Scientist: The target is RuvC, a bacterial enzyme that cleaves Holliday junctions, and its sequence is: MKVLGVDPSCRSTGYGIVEQGEGGKLRALEFGAIPVSRKHSLAQTLSIVHSRITSLISEFLPDVVSMEAVFYAQNVRSAFKLGAVRGVVMLAAESSGVPVVEHSATEIKLAVTGFGRASKESVQKMVKIALALSETPHPDDASDALAAAICHLNTEKLRAQVKASYEAQSAGRG

The starting design, a helical minibinder of 66 residues, is: MSKREKIIEKFEKEGPSPELAEEMLRLAKESDDDEDLSVYYVLAQQMGDIEVVMELRKEIERRESR

Here is the predicted structure of the unmutated complex.
Amino acid sequence: MKVLGVDPSCRSTGYGIVEQGEGGKLRALEFGAIPVSRKHSLAQTLSIVHSRITSLISEFLPDVVSMEAVFYAQNVRSAFKLGAVRGVVMLAAESSGVPVVEHSATEIKLAVTGFGRASKESVQKMVKIALALSETPHPDDASDALAAAICHLNTEKLRAQVKASYEAQSAGRG
Amino acid sequence: MSKREKIIEKFEKEGPSPELAEEMLRLAKESDDDEDLSVYYVLAQQMGDIEVVMELRKEIERRESR
């Protein structure tokens, strides 16, 4: 399974592609950020993000796009821009035939660190360890995008293992 | 080299084993450092050891409830 994690923000959009390899080990295939200039109009920003996400999907052929779910905040201007960028990511994925899943901040923290109240710093440290990287991914948006990808992979792996264990116990009763 | 760093190195070099899983659980229960528990939890997930994952979840939940 190959997951494209995406972390939109007002300043840049982080991305990370994570694959589950042999022995269940996770590896990062590529990660980084799509920079946006304050000189870019919103429309220019959306075009840049759409083009880059479409290219990443075409190049790496992920099975799913994973994003952090967003709560509505009182900062209306930032929420509007964030919503637009998120919409473009979802459009790029849907147009490419790739499903989008969302995970809450708590779900991501739990899946990556085991602690639902983990700091962002702790999440970033565990991303480095989970992917056997030599240093914490930069910028922070890239680490957060990788965390969203890891969250989905770990959640699906755990769900499948729990189901298999339950079915084996049920079959053993028969 | 710290105990958790030795565990990481052993997993990277030798891969999963029942002995590694037992050592991780023992060290998790002994450690006062939540970061150690996070490391062992990450490795247990990659090992695919559901029993160790669930035991670590219980220990983490106990600490978060304090």

Where do they meet?

Colleague: The site spans target residues Gly23 to Leu26, a stretch from Leu110 to Ala132, and the helix carrying Asn154, Lys157, Leu158 and Gln161. The binder's third helix lies across it, while the fourth reaches both Leu158 and the target's loop around Phe115. All the structures and outcomes here are model predictions, untested by experiment.

Scientist: What does Asp34Glu do in the binder's third helix?

Colleague: The design ranks about level with the start, which remains the incumbent, our best so far. Both acids rest against the target's Phe115, and the extra methylene finds no new partner.

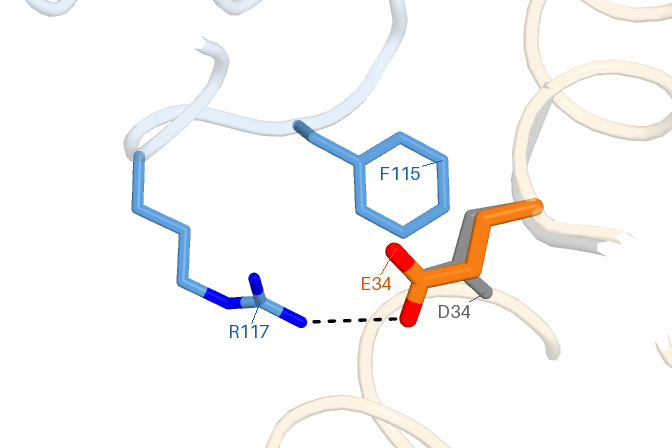
Asp34Glu near Phe115 and Arg117, with the old side chain gray, the new one orange and target residues blue. Each close-up shows one of several predicted models, with close polar atoms joined by dashes; the text follows the consensus of the predictions, so the two can differ.

Scientist: And Ile50Trp, in the fourth helix?

Colleague: The ranking hardly moves, so isoleucine stays. It touches the target's Leu158 and Val162, whereas tryptophan touches Leu158 and Gln161. The large ring seems to trade one neighbor for another without net benefit.

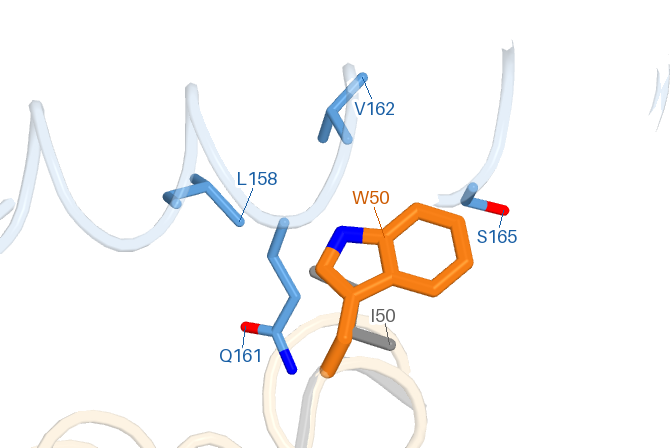
Ile50Trp beside the target's Leu158, Gln161 and Val162.

Scientist: What about Gln46Phe, at the end of the third helix?

Colleague: That design ranks lower. Glutamine lies against the target's Leu26 and hydrogen-bonds to the backbone of Ala130. Phenylalanine spreads over Gly24, Lys25, Leu26 and Ala130 and keeps the main-chain bond to Lys157, but its ring cannot replace the bond to Ala130. That polar link is probably worth more than the added surface.

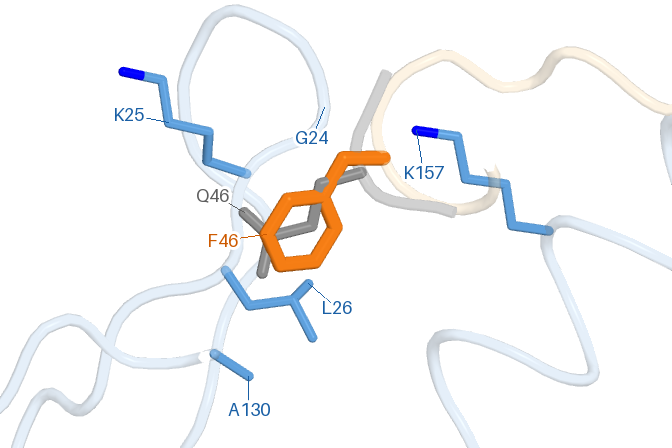
Gln46Phe among the target's Gly24, Lys25, Leu26, Ala130 and Lys157.

Scientist: How does Leu37Phe fare, earlier in that helix?

Colleague: It ranks below the incumbent. Leucine sits against the target's Phe115, as does the new ring, and the binder's Val42 gains contact with the target's Val112. Aromatic rings often pair well, and the contacts leave this decline unexplained.

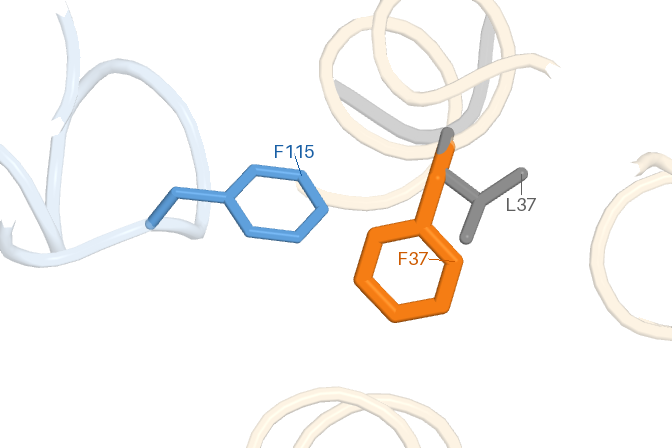
Leu37Phe next to the target's Phe115.

Scientist: And at the neighboring position, Ser38Val?

Colleague: The design ranks far lower, with no reliable placement on the target. Serine nestles against the target's Thr113 and Met126 and hydrogen-bonds to the Thr113 backbone. Valine has no hydroxyl and branches close to the main chain, so the lost bond, crowding or both could be responsible.

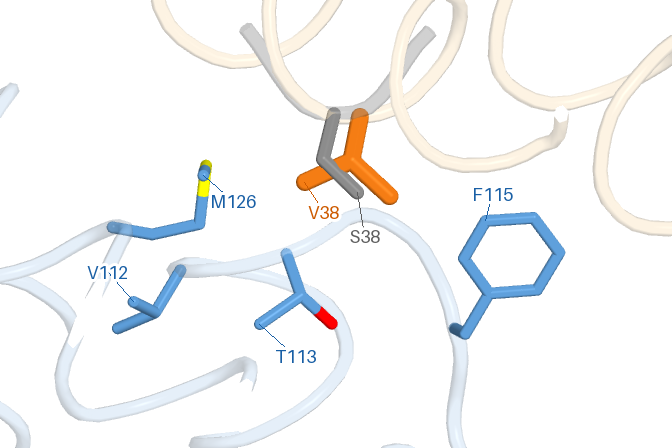
Ser38Val with the target's Val112, Thr113, Phe115 and Met126.

Scientist: What happens with Phe11Trp, in the first helix?

Colleague: It ranks much the same and is not kept. Either ring leans on the target's Lys25, whose long side chain offers some nonpolar surface. The tryptophan design adds a main-chain hydrogen bond to that lysine, to no evident advantage.

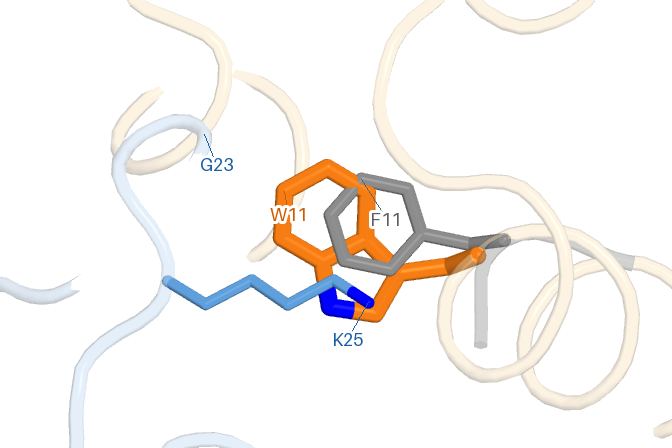
Phe11Trp near the target's Gly23 and Lys25.

Scientist: Does Met54Leu, in the fourth helix, make a difference?

Colleague: The rank is essentially unchanged, so methionine stays. It only grazes the target's Leu158, and leucine makes no lasting contact, though the binder's Ile50 now reaches Gln161. Position 54 appears peripheral to the interface.

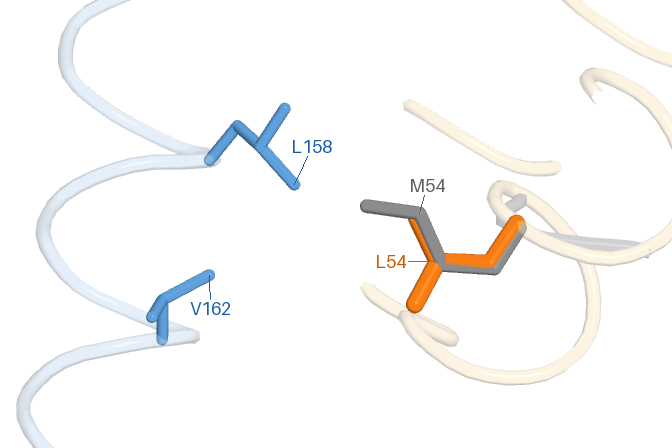
Met54Leu near the target's Leu158 and Val162.

Scientist: What about Ser38Tyr?

Colleague: This one ranks lower. Tyrosine loses serine's bond to the target's Thr113 and lies against Lys125, Met126 and Ile129, and the binder shifts. Its Glu12 gains a salt bridge to Lys25, and its Tyr41 bonds to the backbone of Leu110 and Ala111. However, the binder's Phe11 leaves Lys25, Asp34 leaves Phe115, and Glu35 loses its salt bridge to Lys125. The ring apparently cannot fit where serine does, and the rearrangement fails to compensate.

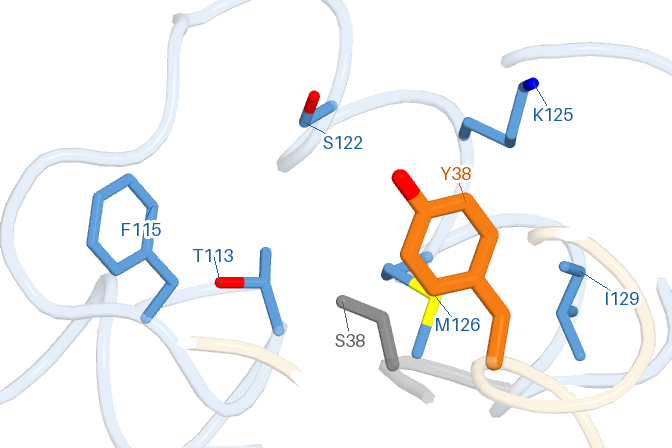
Ser38Tyr amid the target's Thr113, Lys125, Met126 and Ile129.

Scientist: And Leu37Asp?

Colleague: It also falls below the incumbent in rank. Aspartate still touches the target's Phe115, and the binder's Arg57 gains a bond to the Gly114 backbone, but a carboxylate is a poor partner for an aromatic face. Since phenylalanine ranks lower too, leucine's shape may matter along with its nonpolar character.

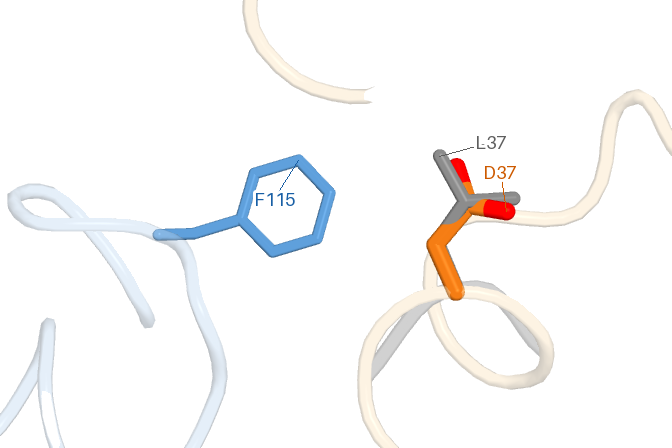
Leu37Asp beside the target's Phe115.

Scientist: How do Glu35Gln, Ser38Asn and Val53Leu do together?

Colleague: They rank far lower, and the binder has no dependable docking position. Glutamine removes the charge that pairs Glu35 with the target's Lys125, asparagine enlarges the side chain against Thr113 and Met126, and leucine replaces a valine that just brushes Leu158. The other Ser38 results make that change a suspect, but this design cannot separate them.

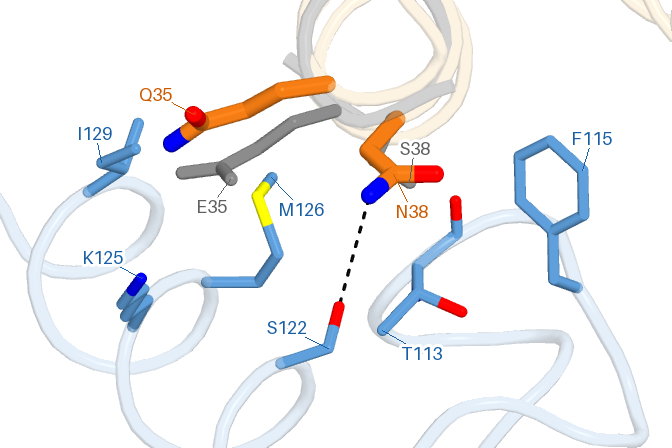
Ser38Asn and Glu35Gln near the target's Thr113, Lys125 and Met126.

Scientist: What comes of Phe11His, Gln46Met and Ile60Lys?

Colleague: That combination ranks far beneath the incumbent. Histidine loses phenylalanine's steady contact with the target's Lys25. Methionine lacks glutamine's bond to Ala130 and only skims Gly23, Gly24, Ile129 and Ala130. Lysine keeps isoleucine's contacts with Gly114 and Phe115 and adds a bond to the Thr113 backbone. The loss at position 46 echoes Gln46Phe, though any of the changes could contribute.

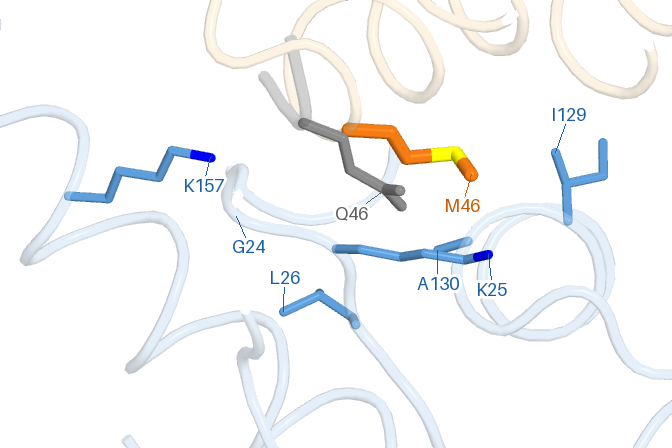
Gln46Met among the target's Gly24, Leu26, Ile129 and Ala130.

Scientist: What about Gly48Asn, in the loop between the third and fourth helices?

Colleague: The design ranks higher and becomes the incumbent. Glycine offers only a main-chain bond to the target's Gln161. Asparagine keeps it and adds a hydrogen bond to Lys157. The binder's Gln46 gives up its main-chain bond to that lysine but settles against Ala130, and Ile50 reaches Gln161. Asparagine tolerates many of the turn conformations glycine adopts, so it plausibly supplies a polar partner while preserving the loop.

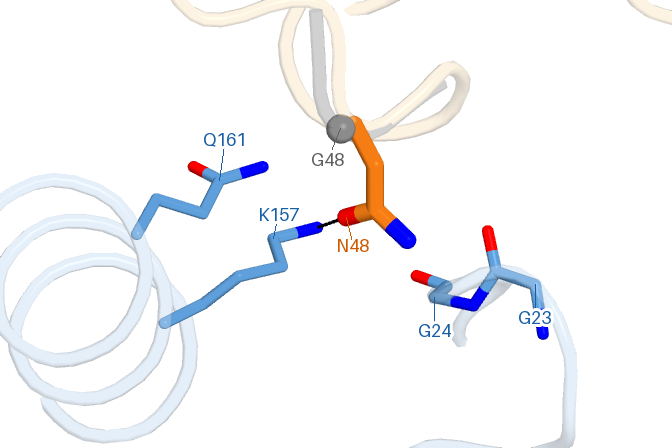
Gly48Asn beside the target's Lys157 and Gln161.

Scientist: With Asn48 in place, what does Ile50Leu do?

Colleague: The two designs rank about equally, and isoleucine stays. Leucine retains contact with the target's Gln161 and Val162 but loses Leu158. As with tryptophan, this position seems tolerant of different hydrophobic shapes.

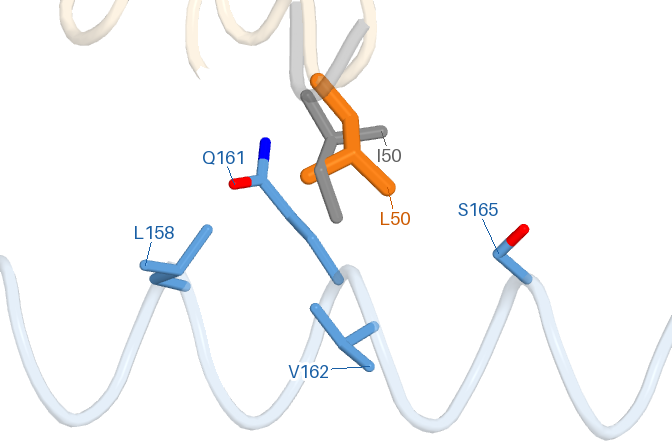
Ile50Leu against the target's Leu158, Gln161 and Val162.

Scientist: And Gln45Met, in the third helix?

Colleague: It ranks higher, so Met45 joins Asn48 in the incumbent. Glutamine hydrogen-bonds to the target's Asn154 and the Ala111 backbone. Methionine gives up those bonds, stays against Asn154, keeps the main-chain bond to Lys157 and reaches Leu158. Farther off, the binder's Glu64 gains bonds to the backbone of Gly116 and Arg117. A flexible nonpolar chain may suit the space beside Leu158 better than an amide, which must shed water to enter it.

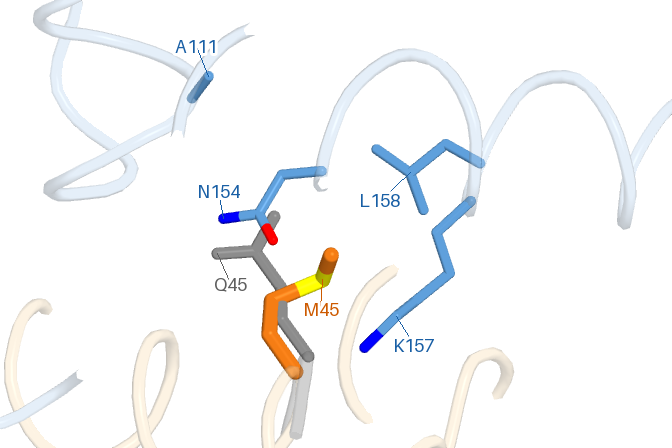
Gln45Met with the target's Ala111, Asn154, Lys157 and Leu158.

Scientist: How does Leu37Phe fare in this background?

Colleague: Here it ranks far lower. The ring still meets the target's Phe115, but other contacts rearrange. The binder's Ile8 and Val39 gain Ile129 and its Gln46 gains Lys25, while Val42 loses Met126, Gln46 no longer rests against Ala130, and Glu64 loses its bond to Arg117. The bulkier side chain may disturb how the whole helix sits.

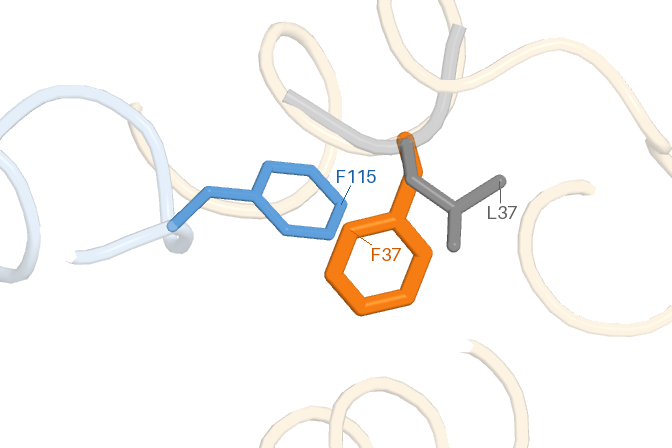
Leu37Phe alongside the target's Phe115.

Scientist: What about Met45Val, Gln46Trp and Arg57Tyr together?

Colleague: The design ranks much lower, and no trustworthy binding arrangement is predicted. Valine shortens the side chain that reaches the target's Asn154 and Leu158, tryptophan replaces the amide bonded to Ala130, and tyrosine replaces an arginine in slight contact with Leu110 and Leu158. The first two alter neighboring interface positions, but each change's share is unknown.

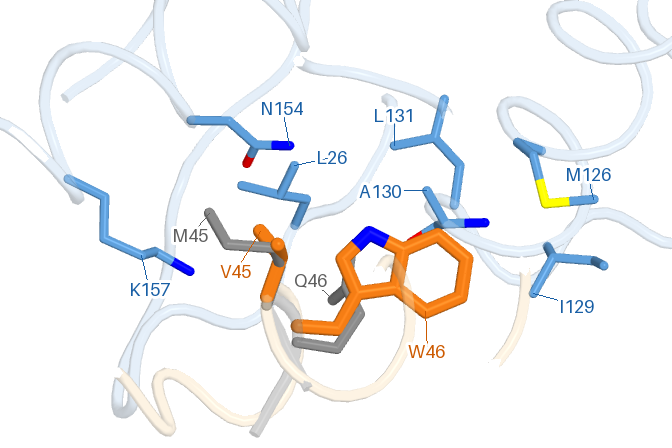
Gln46Trp and Met45Val, laid onto the earlier design's pose, near the target's Leu26, Ala130, Asn154 and Lys157.

Scientist: And Asp34Met, Ser38Arg and Tyr41Trp?

Colleague: These rank far lower as well, leaving the binder's position uncertain. In the incumbent, Asp34 touches the target's Phe115, Ser38 bonds to Thr113, and Tyr41 covers Thr113 and Gly114. Every replacement is larger, so crowding along this face of the helix is plausible, although no one change can be singled out.

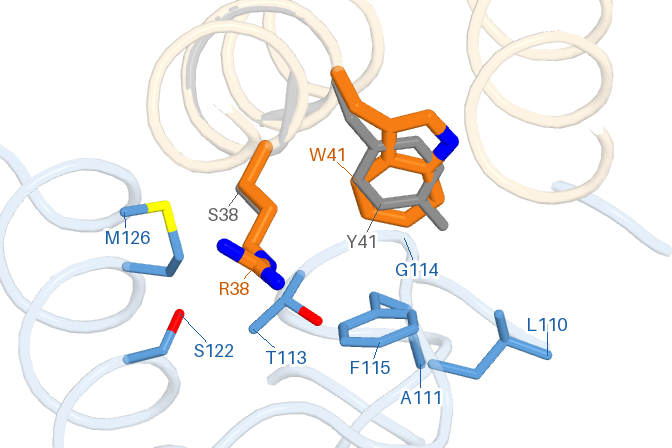
Tyr41Trp and Ser38Arg near the target's Thr113, Gly114, Phe115 and Met126.

Scientist: What do Phe11Tyr, Ile50Phe and Glu61Ala do?

Colleague: Together they rank higher, and all three pass into the incumbent. By this stage Ile50 touches only the target's Gln161, whereas phenylalanine lies across Lys157, Leu158 and Gln161. Tyr11 brushes Lys25, where Phe11 has no lasting contact, and neither residue at position 61 steadily meets the target. The broader coverage at position 50 is a possible explanation, but that change is not isolated, and tryptophan there brings no gain in the starting design.

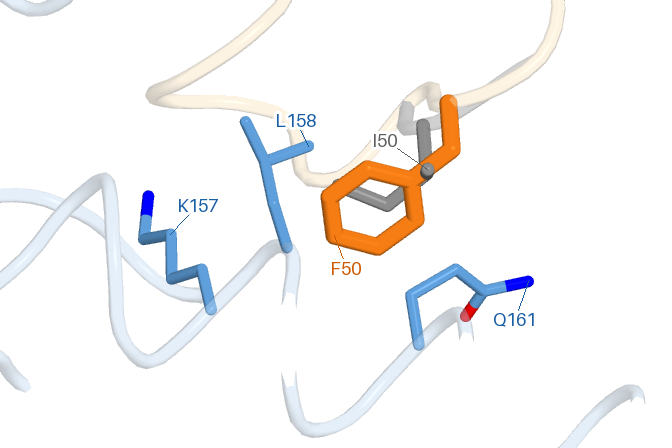
Ile50Phe against the target's Lys157, Leu158 and Gln161.

Scientist: What does Ile60Lys do on its own?

Colleague: It ranks lower, so isoleucine stays. Lysine keeps the contacts with the target's Gly114 and Phe115 and again bonds to the Thr113 backbone. Yet the binder's Leu37 loses Phe115, and its Gln46 no longer rests against Ala130. A compact nonpolar side chain probably supports the packing around Phe115 better than a long charged one.

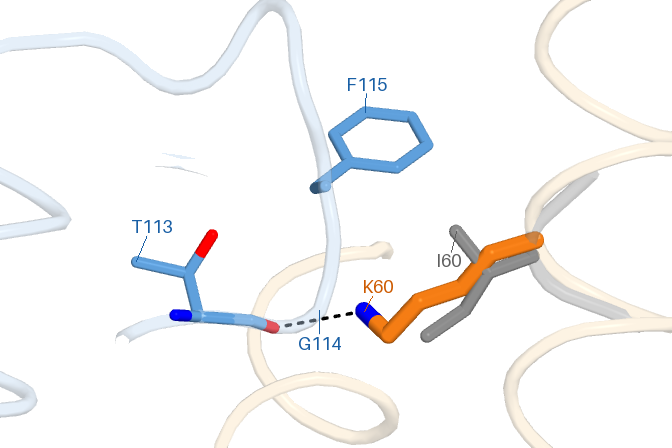
Ile60Lys beside the target's Thr113, Gly114 and Phe115.

Scientist: Which design is best overall?

Colleague: The one carrying Phe11Tyr, Gln45Met, Gly48Asn, Ile50Phe and Glu61Ala. It ranks far higher than the start, and its interface is predicted with confidence. Its sequence is: MSKREKIIEKYEKEGPSPELAEEMLRLAKESDDDEDLSVYYVLAMQMNDFEVVMELRKEIARRESR

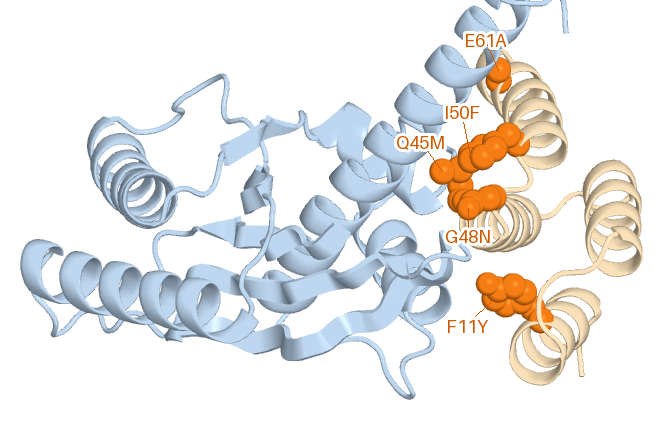
The whole final complex, with the target pale blue, the binder pale orange and side chains that differ from the start as orange spheres.

Scientist: So what does this target want from a binder?

Colleague: The predictions favor an interface built on the third helix. A small serine at 38 bonds to the target's Thr113 backbone, the binder's Tyr41 covers Ala111, Thr113 and Gly114, and its Val39 and Val42 meet Met126. Leucine at 37 and isoleucine at 60 give the target's Phe115 aliphatic partners. The binder's Glu35 pairs with Lys125 and its Glu64 bonds to the backbone of Gly116 and Arg117, though neither is varied alone.

At the other end, they favor a nonpolar methionine at 45 beside the target's Leu158, glutamine at 46 for the Ala130 backbone, and asparagine at 48 for Lys157. Position 50 accepts several hydrophobic side chains, with phenylalanine in the best design, and conservative changes at 11, 34 and 54 matter little.

They disfavor anything larger than serine at 38, phenylalanine or aspartate at 37, a nonpolar replacement at 46, and lysine at 60. An added contact is no guarantee of a higher rank, especially when it unsettles those already there.